Mutating a minibinder against an AMP-dependent synthetase/ligase domain-containing protein

The target was an AMP-dependent synthetase/ligase domain-containing protein from Thermodesulfobacteriota, or possibly one domain of it.

Target sequence: MTQKENLEYYAIINFIREYNQTHKKQFAFGALHRPPMPDAFCKLHKRKIGIEVVHSYGTDEEAAIRLGNRESSHYSKEIHLKRRMTPVDIRALGSLNRRLGKKAEKQYSFSPVWLLIRNGFSLWGLSDYKKNKSRIYVPENHPFNQIWILCDGNSVGVSGILRIA

Starting binder sequence: GLEELEEELAELIVENAGSSPIDFFKLFIKFVKGNPTKEGIKVSYNAISNLYLMLVDDDADPEDVKKAEKLFNAYYKIVKEL

All structures, and each mutation's effect on binding, were computed rather than measured.

The first variant, Y76L, ranked worse than the starting design. Tyr76, in the binder's fourth helix, had rested against the target's Gln3, which the shorter leucine hardly reached. Farther away, binder Asn46 lost its hydrogen bonds to target Arg118 and the Asn154 backbone, and binder Ala10 parted from target Arg84. The aromatic ring may therefore have helped seat the whole binder.

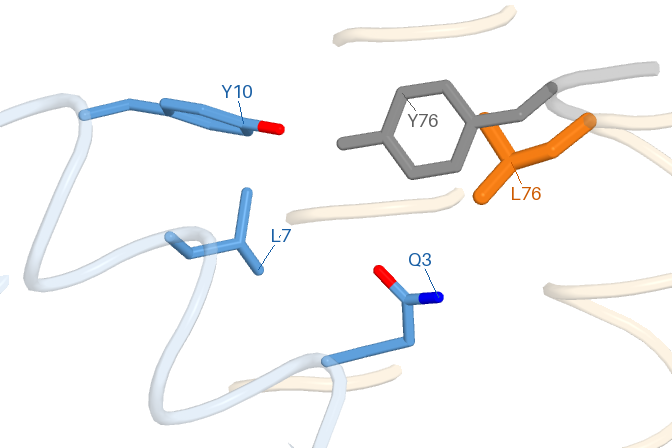
Y76L beside target Gln3, Leu7 and Tyr10, with the old side chain in gray, the new one in orange and target residues in blue. The close-ups each come from a single predicted structure, whose polar contacts are dashed; the discussion ignores those that don't recur across predictions.

V14R, in the first helix, also underperformed the starting design in silico. The binder's Val14 had nestled against His80 and Leu81 of the target. Arginine lay against target Arg84 instead, bringing like charges together, while binder Leu2 and Ala10 lost touch with target Leu123 and Arg84, respectively. Charge repulsion and the loss of a compact nonpolar contact were both plausible causes.

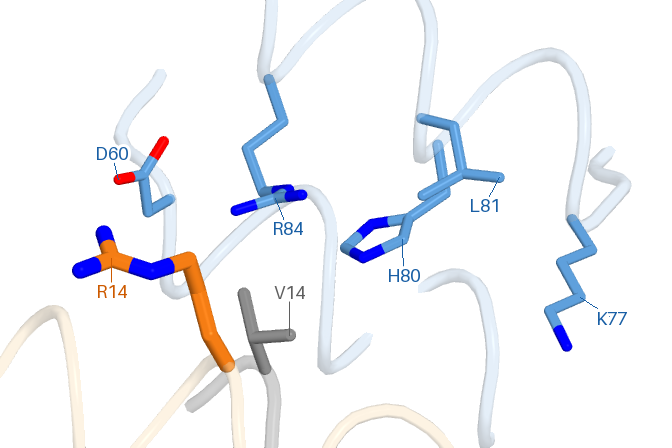
V14R with target Asp60, Lys77, His80, Leu81 and Arg84.

With E7Q+N46H+N50T, the modelled interaction became far weaker. The variant could not be placed reliably on the target, so only the old contacts offered clues. In the binder's third helix, Asn46 had hydrogen-bonded to target Arg118, Ser122 and the Asn154 backbone, and Asn50 had leaned on target Tyr57. Glu7, in the first helix, had only grazed target Arg84. A histidine ring might not reproduce the bonding geometry of asparagine's small amide, but its effect could not be separated from the others.

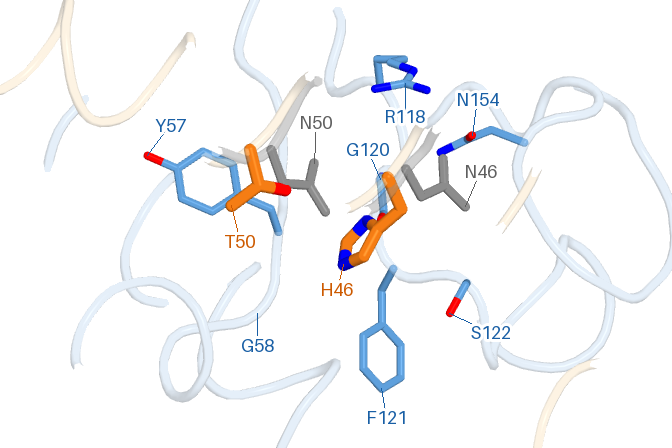
N46H and N50T among target Tyr57, Arg118, Gly120, Ser122 and Asn154.

L53T ranked far worse than the starting design. Leu53, in the binder's third helix, had fitted against target Leu7, His55 and Tyr57. Threonine kept the contacts with His55 and Tyr57 and even formed a hydrogen bond to the latter, but it no longer reached Leu7. Binder Leu2 and Ala10 again lost contacts. The new polar bond apparently could not make up for leucine's longer hydrophobic side chain.

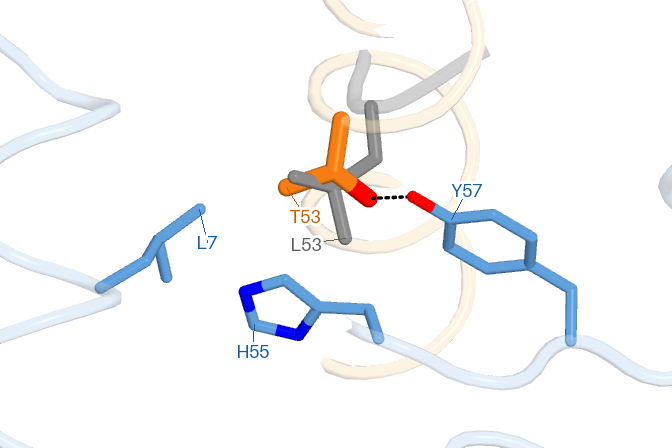
L53T against target Leu7, His55 and Tyr57.

The combination V14I+G18Y+N50V underperformed by a wide margin in silico and gave no trustworthy model of the complex. It enlarged binder Val14 beside target His80 and Leu81, put a ring on the loop residue Gly18, which had just brushed target Ala64, and removed the amide of binder Asn50 next to target Tyr57. Crowding, reduced loop flexibility or lost polarity could each have contributed.

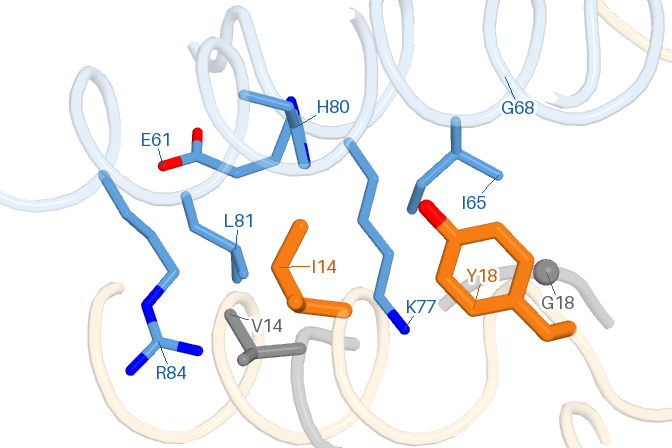
V14I and G18Y near target Glu61, Ile65, Gly68, His80 and Leu81.

V14D+S49E+E69H likewise ranked far worse, and its position on the target was uncertain. Negative charges replaced binder Val14, next to target Leu81, and third-helix Ser49, next to target Leu7. Burying a charge against leucine is generally costly because nothing replaces the water it sheds. However, the variant also changed fourth-helix Glu69, which had contacted target Thr2 and Gln3, so the cause remained open.

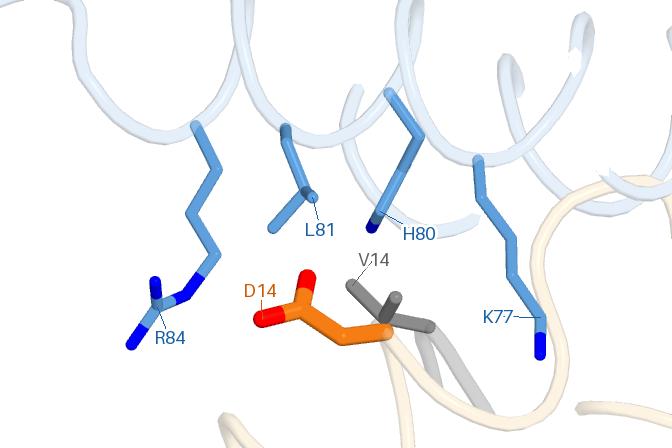
V14D, overlaid on the earlier design's pose, with target Lys77, His80, Leu81 and Arg84.

V14A+M54V+N73D ranked better than the starting design. The binder's Ala14 still touched target His80 and Leu81, and Asp73, in the fourth helix, preserved the hydrogen bond that asparagine had made to target Gln3. In the third helix, Val54 kept methionine's contact with target Tyr57 but not those with Glu62 and Ile65. The backbone of binder Ala10 gained a hydrogen bond to target His80. Smaller side chains may have let the helices settle differently, although no single mutation could be credited. All three were carried forward as the running best.

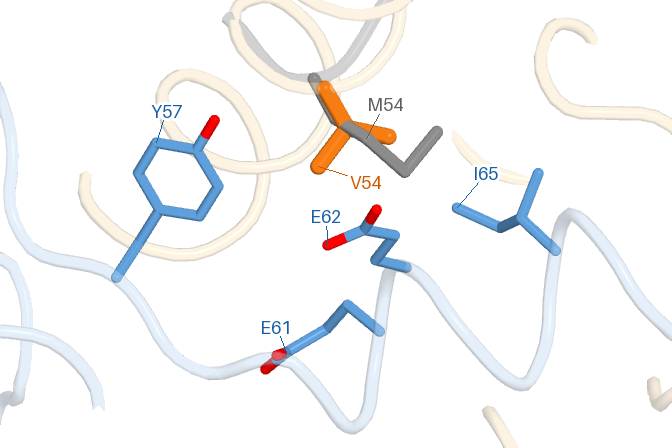
M54V with target Tyr57, Glu61, Glu62 and Ile65.

Adding E6I made the modelled interaction stronger. Glu6, in the binder's first helix, had lain against target Ser122 and Leu123 and hydrogen-bonded to the serine. Isoleucine gave up that bond but touched both residues, probably offering the leucine a more suitable, nonpolar neighbor. Contacts also changed farther along the chain. Binder Glu15 gained a salt bridge to target Lys77, and binder Ala17 met target Tyr75. In exchange, binder Ala10 and Ala14 lost their links to target His80, and binder Glu11 lost a salt bridge to target Arg84. E6I joined the running best.

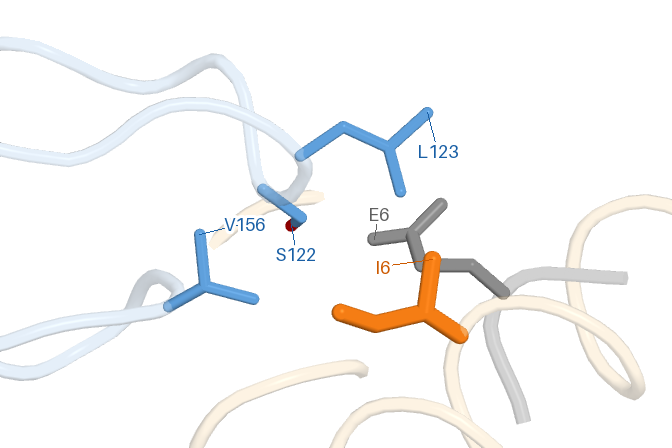
E6I beside target Ser122, Leu123 and Val156.

Against this new running best, E15Y+Y52V+D58Y ranked far worse, with no dependable structure for the complex. The mutations removed the charges behind the salt bridges from binder Glu15 to target Lys77 and from binder Asp58 to target Arg66. They also shortened third-helix Tyr52, which had spread across target Gln3, Lys4 and Leu7 and hydrogen-bonded to the Lys4 backbone. Any of these losses might have mattered.

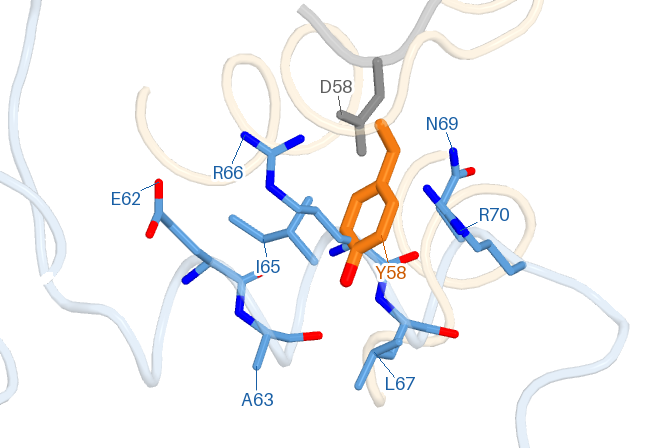
D58Y, overlaid on the earlier design's pose, near target Glu62, Ile65, Arg66 and Arg70.

I13A+K42W+L51T greatly weakened the modelled interaction. First-helix Ile13 had touched target His80, whereas alanine lay against target Glu61. In the third helix, Trp42 stayed on target Asn154 but lacked lysine's hydrogen bond to the target's Gly153 backbone, and Thr51 offered target Ile65 a more polar partner than leucine had. New contacts formed with target Asp60, Ala64 and Ile65 as others with Lys77 and Leu81 disappeared. This suggested that the mutations together left the first helix less favorably seated.

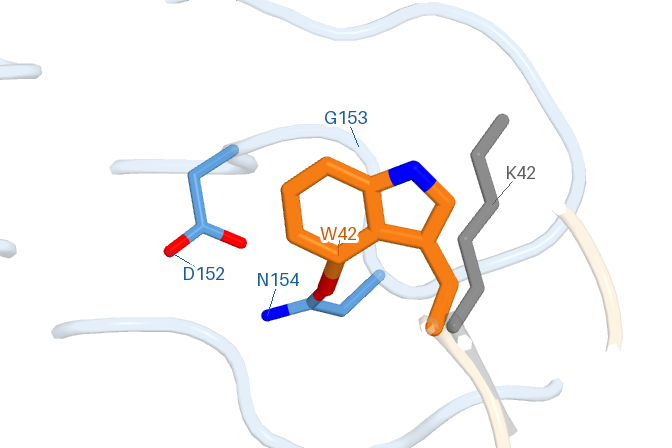
K42W beside target Asp152, Gly153 and Asn154.

Next came G18W+D58F+E69R, which heavily underperformed the running best in silico. Its placement was too uncertain to reveal new contacts. Tryptophan added bulk to a binder loop that had only skimmed target Gly68 and Tyr75, and phenylalanine could not keep Asp58's salt bridge with target Arg66. Arginine reversed the charge of binder Glu69 beside target Thr2 and Gln3. This variant alone could not distinguish among those explanations.

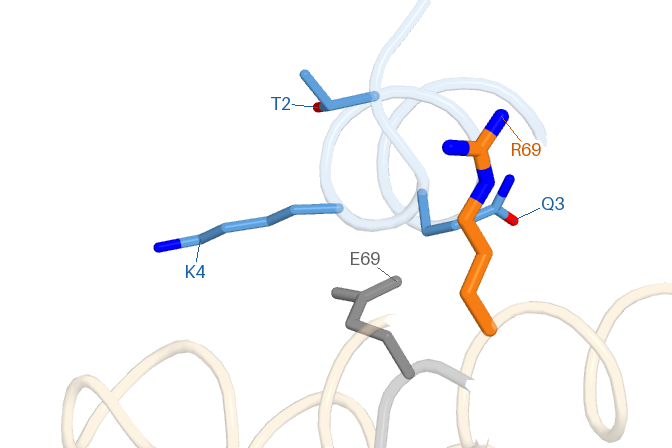
E69R with target Thr2, Gln3 and Lys4.

E69R by itself also ranked far worse, showing that this mutation was sufficient for a large drop. Binder Glu69 had sat against target Thr2 and Gln3 and hydrogen-bonded to the Gln3 backbone, whereas arginine bonded to the backbone of target Met1. Across the interface, contacts with target Lys77 and Tyr75 vanished, and gains at Tyr57, Glu62 and Ala64 evidently did not compensate. Target Gln3 lay at the start of a helix, where exposed backbone NH groups often favor a carboxylate, which may explain the preference for glutamate.

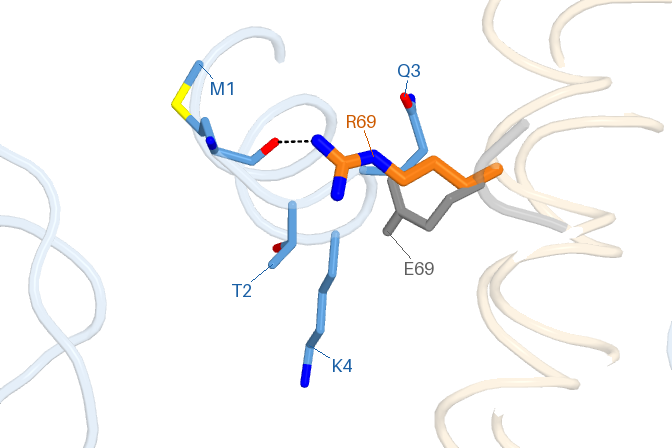
E69R with target Met1, Thr2, Gln3 and Lys4.

With E69Y, the modelled interaction was again much weaker than that of the running best. Tyrosine touched target Gln3 without making the backbone hydrogen bond. The binder shifted, its Ala14 leaving target Leu81 and its Glu15 leaving target Lys77. Since a neutral replacement also fared poorly, the loss of glutamate's particular fit explained both results better than arginine's positive charge alone.

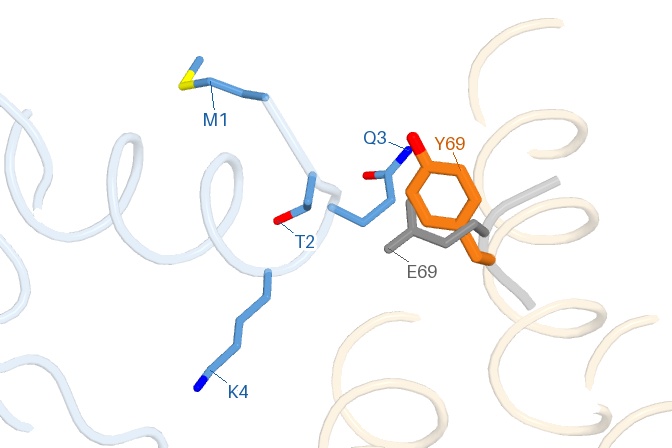
E69Y next to target Met1, Thr2, Gln3 and Lys4.

F72D ranked far worse than the running best, and no reliable bound arrangement emerged. Phe72, in the binder's fourth helix, had covered target Gln3 and Leu7. Exchanging its broad hydrophobic ring for a short, charged group probably spoiled the packing around Leu7, consistent with the L53T result.

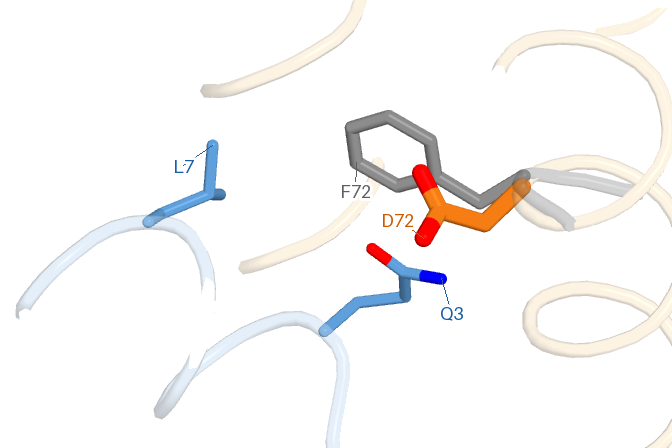
F72D, overlaid on the earlier design's pose, with target Gln3 and Leu7.

D73T left the modelled interaction essentially unchanged, and the running best kept Asp73. Threonine hydrogen-bonded to target Gln3, as aspartate and the original asparagine had. A small polar side chain seemed to be enough at this binder position, with no need for a negative charge.

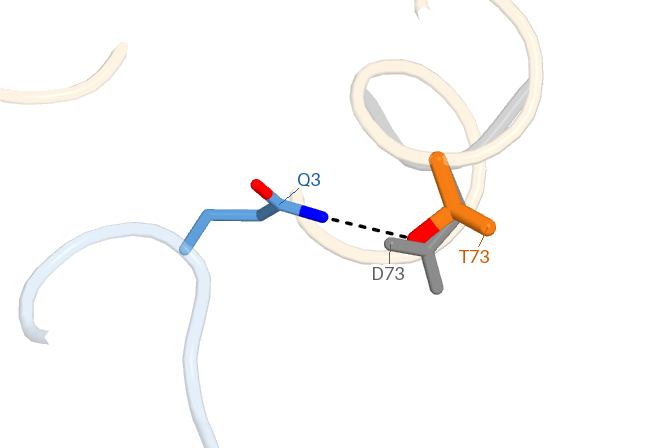
D73T beside target Gln3.

The best design overall carried E6I+V14A+M54V+N73D. It ranked far better than the starting design, and its interface was predicted with confidence.

Final binder sequence: GLEELIEELAELIAENAGSSPIDFFKLFIKFVKGNPTKEGIKVSYNAISNLYLVLVDDDADPEDVKKAEKLFDAYYKIVKEL

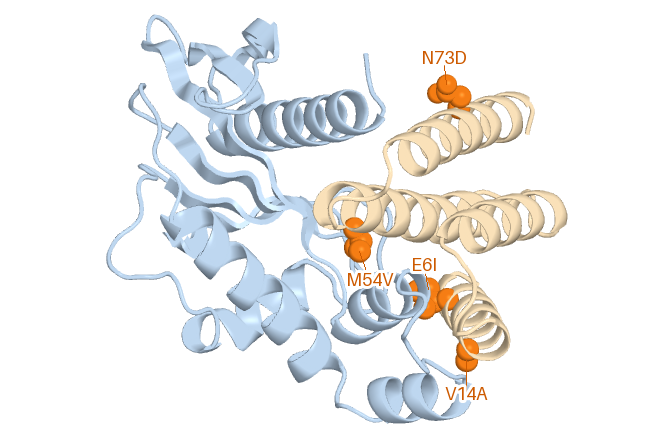
The final complex, with the target in pale blue, the binder in pale orange and the side chains changed from the start as orange spheres.

Taken together, the predictions favored a binder that covered the target's Gln3 and Leu7 with large aromatic or hydrophobic side chains. Single mutations supported keeping binder Leu53, Phe72 and Tyr76, along with Glu69 for its hydrogen bond to the target backbone. Binder Tyr52 shared this patch, and position 73 accepted either aspartate or threonine. In the binder's first helix, the preference was for nonpolar isoleucine at position 6, against target Leu123, and apparently for a small, uncharged residue at position 14, against target Leu81.

Along the binder's third helix, the favored design used Lys42, Asn46 and Asn50 for hydrogen bonds, Leu51 and Val54 for nonpolar contact with target Ile65, and Asp58 for a salt bridge to target Arg66. These residues, like Tyr52, were changed only in combinations, so their individual importance was less certain. The predictions argued against short or polar replacements for the hydrophobic residues covering target Leu7, a positive charge beside target Arg84, and bulky substitutes for the binder's Glu69.